# Designing a minibinder against an RNA 2',3'-cyclic phosphodiesterase

The target is RNA 2',3'-cyclic phosphodiesterase from Aquabacterium.

Target sequence: MDGFEPKSTRLYNLFLALMPDEQAASRAQSLAMQLGPTQGVAVKAARTARFHVTLFHVGNFLDEVPADTLRATNVVAQSMVATPFKVAFDEVGSFKGKPGRLPVVLLGAASPGLMQFQAELDHKMKRAGLTQGEHHRQFTPHLTLFYGRSPLQAQAIEPITWQARDFVLIRSIVGEGVYIEEGRWPLQPE

Starting binder: QIDEDDYTLEDLLDMLAKLAASGNSAAKKLYKAFKRAVDSGDDDDDDIIFSRSQLRQILQKIAERQ

The two are predicted to dock like this:
């Protein structure tokens, strides 16, 4: 069947990420629900399903993601060789943002396994030409819980941990709160 | 932590407002959708990052649609 395209214009955000397992997502949700009210924010349950750790920002695309971009990303992802590694967040705090909308994030997960995996992925993606512009972002592993109204003082938490066993390619429909999984690749068994 | 030279969804929103004020219908639609998401806290603001060149390209494409 011919695709019947509606006339709406959409912006897609395409990124590679780790998704927390169920237990870690539930613990992150519990923390978000503890902290949200201190900021006048009611944390929505739907946000829990979108918890993730971004590994690489592929790009933003109007109306469609090019098929060549998806194909090339799959080639890079399939080439990744790594065994599962632990992700462990032991801090919560705020990133910079617009006044009244600051990301409240889990932090402290810069471990050798995670940092090495991300560095290899970043290198391979850039070699494949899968990058947006000339910016070089420092990789700081984080998981956004919600957007707060004022800066949250950085503080230690009981660690939220899981074993990363796969990674995913997500196409977010910006402004609609919808994630579409475009691919998923397992790490190598131990 | 986001690089200070990066552009955010809120930066795009500000620029869309200007295009919408000039009568661009695609910009009006996007502005409305993004504004609603940002105001509701139901967006992924810190994952939506643009380089300067990407932001220009996106805005140019939107401007071309009238």
């Amino acid at each position: 069947m011919d695709g019947f395209e509606p006339k709406s214009t959409r912006l897609y955000n395409l990124f590679l990420a780790l998704m927390p397992d169920e237990q870690a997502a539930s613990r992150a949700q519990s923390l978000a629900m503890q902290l949200g009210p201190t900021q006048g924010v009611a944390v929505k349950a739907a946000r829990t399903a979108r918890f993730h750790v971004t590994l690489f920002h592929v790009g933003n695309f109007l109306d469609e993601v090019p098929a060549d971009t998806l194909r090339a990303t799959n080639v890079v992802a399939q080439s990744m060789v790594a065994t599962p590694f632990k992700v462990a967040f032991d801090e919560v705090g705020s990133f910079k943002g617009k006044p009244g909308r600051l990301p409240v994030v889990l932090l402290g997960a810069a471990s050798p396994g995670l940092m090495q995996f991300q560095a290899e992925l970043d290198h391979k993606m850039k070699r494949a030409g899968l990058t947006q512009g000339e910016h070089h972002r420092q990789f700081t592993p984080h998981l956004t819980l919600f957007y707060g109204r004022s800066p949250l003082q950085a503080q230690a938490i009981e660690p939220i941990t899981w074993q990363a066993r796969d990674f995913v390619l997500i196409r977010s429909i910006v402004g609609e709160g919808v994630y579409i999984e475009e691919g998923r690749w397992p790490l190598q068994p131990e | 932590q986001i690089d200070e030279d990066d552009y955010t969804l809120e930066d795009l929103l500000d620029m869309l407002a200007k295009l919408a004020a000039s009568g661009n219908s695609a910009a009006k639609k996007l502005y409305k959708a993004f504004k609603r998401a940002v105001d509701s806290g139901d967006d992924d603001d810190d994952d939506i990052i643009f380089s300067r060149s990407q932001l220009r390209q996106i805005l140019q494409k939107i401007a071309e649609r009238q």

All structures and outcomes here come from computed predictions, not from measurements of binding.

## The acidic loop and its neighbors

Round 1 changes two binder loop residues, D6W/D46E. This form is predicted to grip the target less tightly than the starting design, which remains the current lead. W6 rests against target H135, which D6 only grazed. In the acidic loop between helices 2 and 3, E46 keeps a hydrogen bond to target T144 and a backbone bond to Y147, but loses the side-chain bond to Y147. Its extra methylene may fit poorly, though the tryptophan could also be responsible.

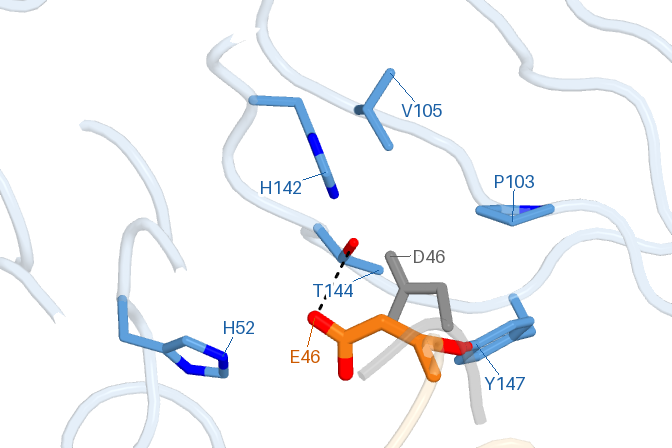
D46E, with the old side chain gray, the new one orange, and target residues including T144 and Y147 blue. The close-ups each come from a single predicted structure, whose polar contacts are dashed; the description keeps to bonds found in a majority of the models.

Round 2 tries Q1M/A37E/D42W, a variant expected to bind less avidly than the current lead. The binder's N-terminus lets go of target F95, while E37 in helix 2 touches target G175 as alanine did. In the loop, W42 lies against target K44 and R47 but gives up the salt bridge to R50. Removing an acid from such basic surroundings is a plausible cost.

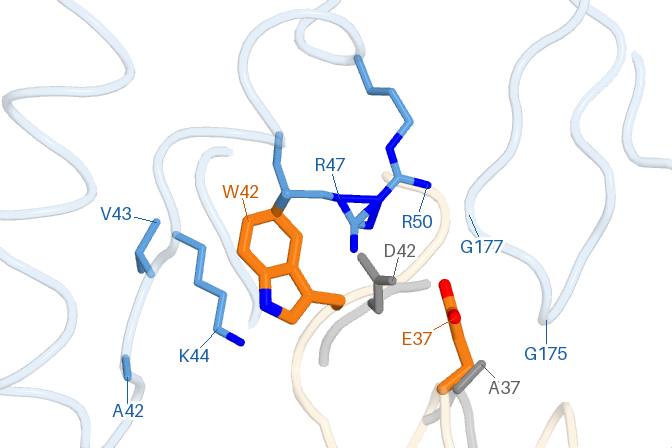
D42W and A37E, with target K44, R47, R50 and G175.

## Helix 3 and the edges of the interface

Round 3 makes I62W/R65Y in helix 3, and the predicted binding verdict is strongly unfavorable. W62 keeps the contact with target L62 and adds T9. Y65 merely leans on target D63, where arginine formed a salt bridge along with a hydrogen bond to T9. Contacts also shift in helix 2 and the acidic loop, so the added bulk and lost charge pair may disturb how the whole binder sits.

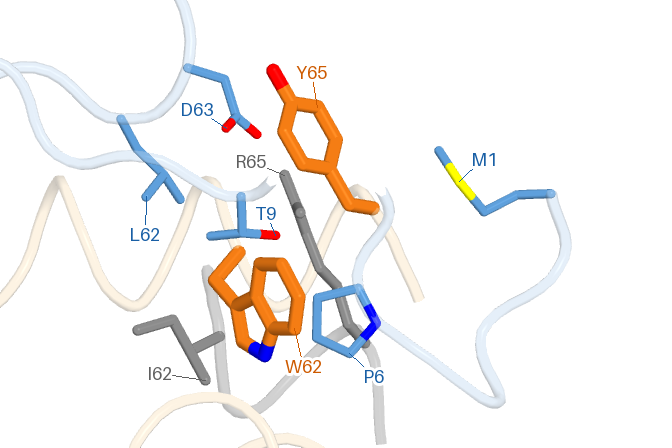
I62W and R65Y near target T9, L62 and D63, with the old binder laid onto the new pose.

Round 4 brings V38D/S51H, and modelled affinity worsens. In helix 2, D38 forms a salt bridge with target R101, replacing valine's packing and backbone hydrogen bond there. Loop residue H51 gains contact with target G133 and H135. Meanwhile binder D45 loses its own bridge to target R101, which suggests the new acid competes for a partner already in use.

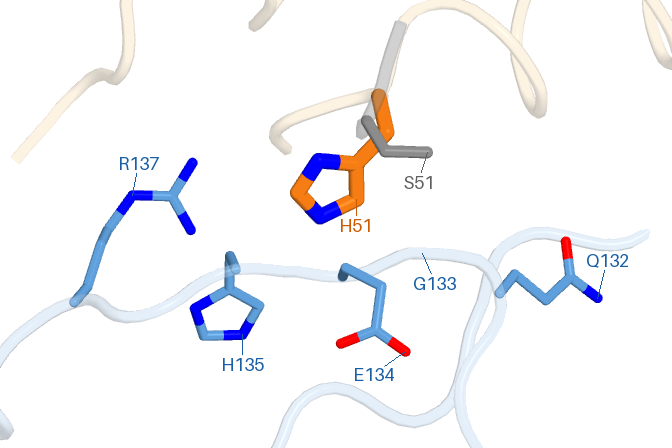
S51H beside target Q132, G133 and H135.

If E4W/R65E is introduced, as in round 5, binding is predicted to weaken. Near the N-terminus, W4 gives up a salt bridge with target K96 and finds no lasting partner. E65 puts a negative charge beside target D63, turning an attraction into a likely repulsion. Either loss could explain the result.

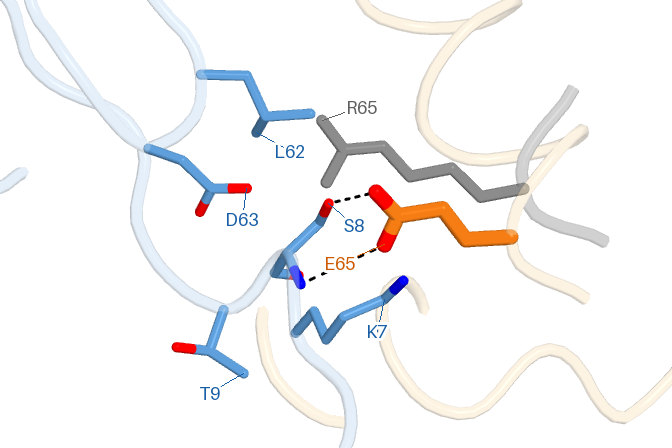
R65E with target T9, L62 and D63.

Round 6 tests D3Q/Q54S, a form predicted to grip about as tightly as the current lead, so it is not carried forward. Q3, in the N-terminal loop, picks up target R137 and Q138. In helix 3, the short S54 loses glutamine's hydrogen bonds to target N60 and Q132. The gain may offset the loss, or neither site may matter much.

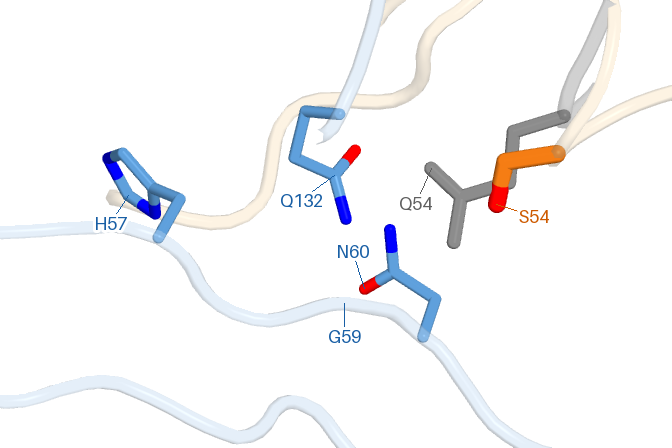
Q54S with target N60 and Q132.

## Helices 1 and 2 and the basic patch

Round 7's F34Y/D44R variant is expected to bind less avidly than the current lead. Y34 in helix 2 keeps phenylalanine's contacts with target L11, V174 and G175. In the loop, R44 still lies against target R47 and R50, but aspartate's salt bridges are gone, and neighboring binder D45 loses its hold on target R101 and Y147. A disturbed loop seems the likelier cause, though the changes are not tested separately.

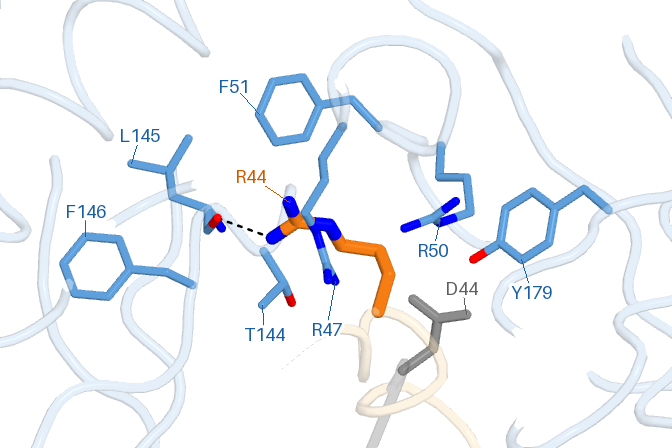
D44R among target R47, R50 and Y179.

For round 8, E10D/A26V/K29Y, the computed verdict on binding is favorable, and this becomes the current lead. In helix 1, D10 forms a salt bridge with target K98, where E10 paired with R101. In helix 2, V26 settles against target T9, which alanine scarcely reached, and Y29 just brushes target P6 and T9. Fuller packing or the new charge pairing could be helping, but all three changes go forward without individual credit.

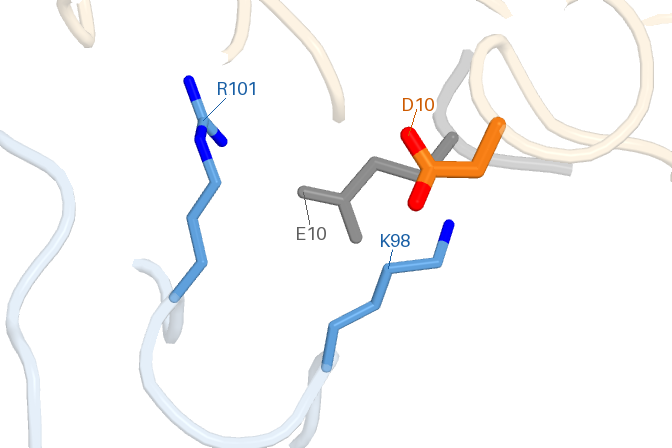
E10D with target K98 and R101.

Round 9 lengthens two loop acids with D42E/D43E. Predicted affinity improves, and both join the current lead. E42 keeps the salt bridge to target K44 that D42 makes after round 8, and adds one to R50. E43 leaves target R101 to lie against V174 and hydrogen bond to the G175 backbone. Since charge is unchanged, extra reach is a reasonable explanation.

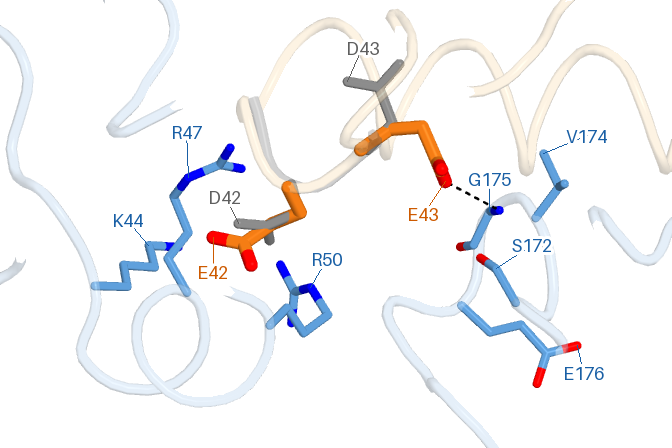
D42E and D43E with target K44, R50, V174 and G175.

## The loop along target Y147

With D45E/D46E/I48F in round 10, binding is expected to weaken relative to the current lead. E45 loses the side-chain hydrogen bond to target Y147, and E46 loses the backbone bond to it. F48 touches target N13 and V174 as isoleucine did, but binder L9 comes off target V174 and binder F50 comes off target L11. The same aspartate-to-glutamate swap need not suit every part of a loop, and together these larger side chains may displace nearby packing.

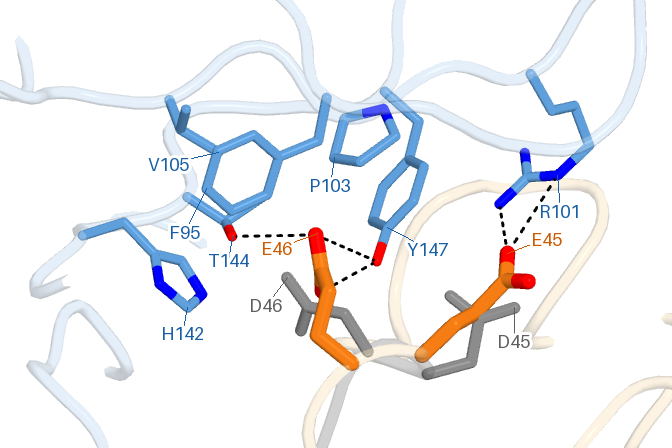
D45E and D46E with target R101, T144 and Y147.

Round 11 makes A33K/D45P. This form is predicted to grip more tightly and becomes the current lead. In helix 2, A33 hardly met target G175, whereas K33 lies along G175 and E176 and forms a salt bridge with the latter. P45 keeps only the packing against target Y147, shedding the hydrogen bonds and the bridge to target R101. The new charge pair may outweigh those losses, or proline may steady the loop by restricting its backbone.

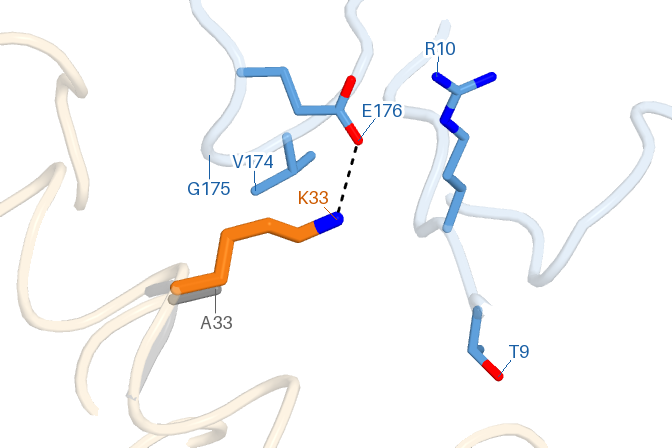
A33K with target G175 and E176.

Round 12's R36K/D44K/D46H variant is expected to bind about as well as the current lead, which stays in place. Position 36 in helix 2 has no stable target contact with either residue. K44 loses the bridge to target R47 and sits near the like-charged R50, while touching T144 and Y147. H46 adds packing against target P103, T144 and Y147, with side-chain hydrogen bonds to the last two, which may compensate.

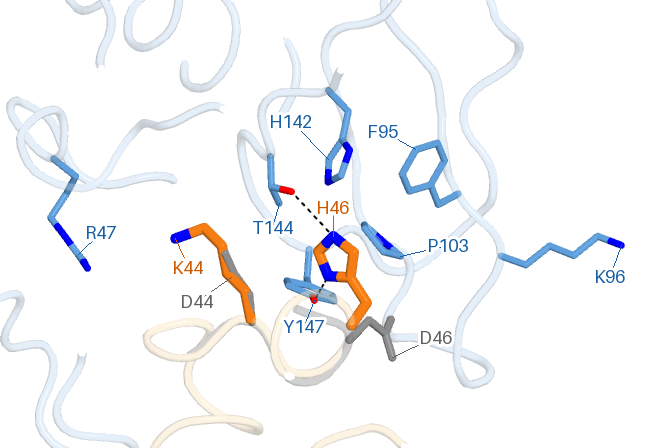
D44K and D46H with target R47, P103, T144 and Y147.

Round 13 pairs D44K/Q54E. Modelled affinity is maintained, and the pair is not kept. K44 again gives up target R47, this time hydrogen bonding to the T144 backbone. In helix 3, E54 preserves glutamine's bonds to target N60. In both lysine variants binder E42 picks up a bridge to target R47, which may explain why a positive residue at 44 is tolerated here, while round 7's arginine variant, which lacks E42, fares worse.

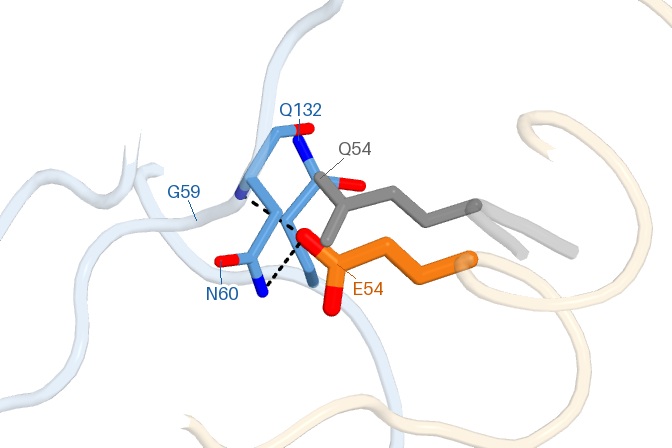
Q54E with target G59, N60 and Q132.

## Packing around target T9 and L11

Looking at L30F/F50Y in round 14, the predicted verdict is unfavorable. In helix 2, F30 extends leucine's contact with target T9 to R10 and L62, but binder V26 and R65 lose their contacts with that threonine. Loop residue Y50 stays on target N60 and loses L11. The larger ring at 30 may crowd its neighbors, and the added hydroxyl at 50 may suit a nonpolar contact poorly.

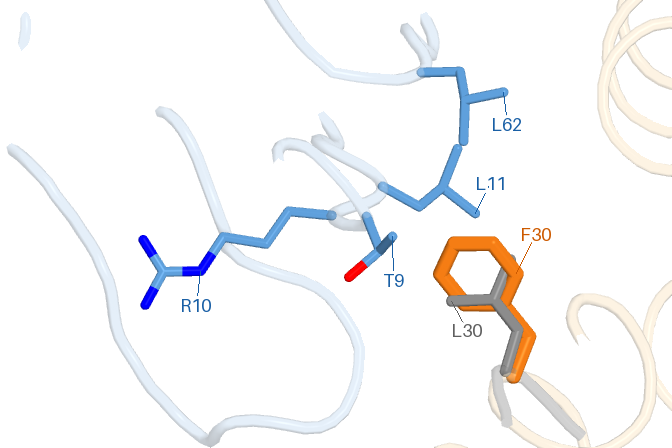
L30F with target T9, R10, L11 and L62.

If P45Y/F50Y is introduced, as in round 15, binding is predicted to weaken. Y45 keeps proline's contact with target Y147 and adds hydrogen bonds to it and to R101, so its own contacts don't explain the drop. Y50 again loses target L11, and helix 3 sheds contacts with target N60 and L62. That points toward F50Y, although it is never tested alone.

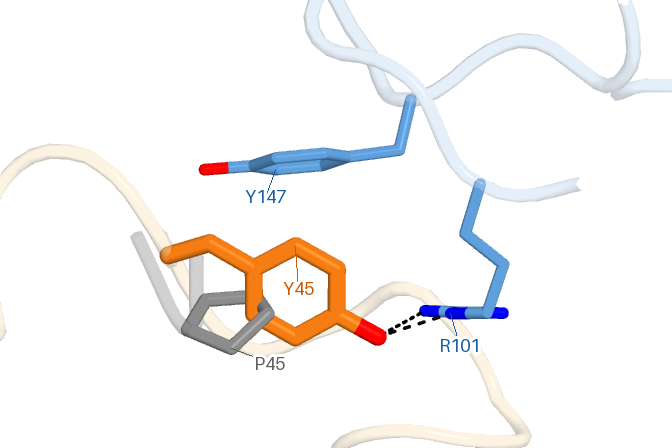
P45Y with target R101 and Y147.

## The interface as a whole

The best design carries E10D/A26V/K29Y/A33K/D42E/D43E/D45P, from rounds 8, 9 and 11. It is predicted to bind far better than the starting design, with a confidently modelled interface.

Final binder: QIDEDDYTLDDLLDMLAKLAASGNSVAKYLYKKFKRAVDSGEEDPDDIIFSRSQLRQILQKIAERQ

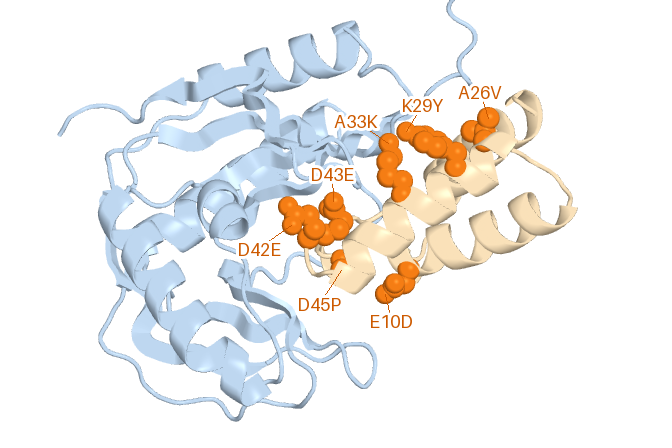
The final complex, with the target pale blue, the binder pale orange, and side chains that differ from the start as orange spheres.

The predictions favor an acidic binder loop facing target R47 and R50. The best combination has glutamates at binder positions 42 and 43, with proline at 45 against target Y147. Around it, they favor nonpolar packing: binder V26 and L30 on target T9, binder F34 and F50 on target L11, binder L9 and I48 on target V174, and binder V38 along target R101. Complementary charges complete the interface, with binder D10 near target K98 and R101, binder K33 at target E176, and binder R65 at target D63. Binder position 54 looks tolerant, as do lysine at 44 and histidine at 46 in the improved loop.

Because every round combines changes, the cautions are inferences. The predictions lean against replacing binder R65, or placing glutamate at 46 or tyrosine at 50, each of which recurs in weaker designs. On thinner evidence, they also disfavor aspartate at 38, arginine at 44, and trading a salt-bridging acid for tryptophan at 4 or 42.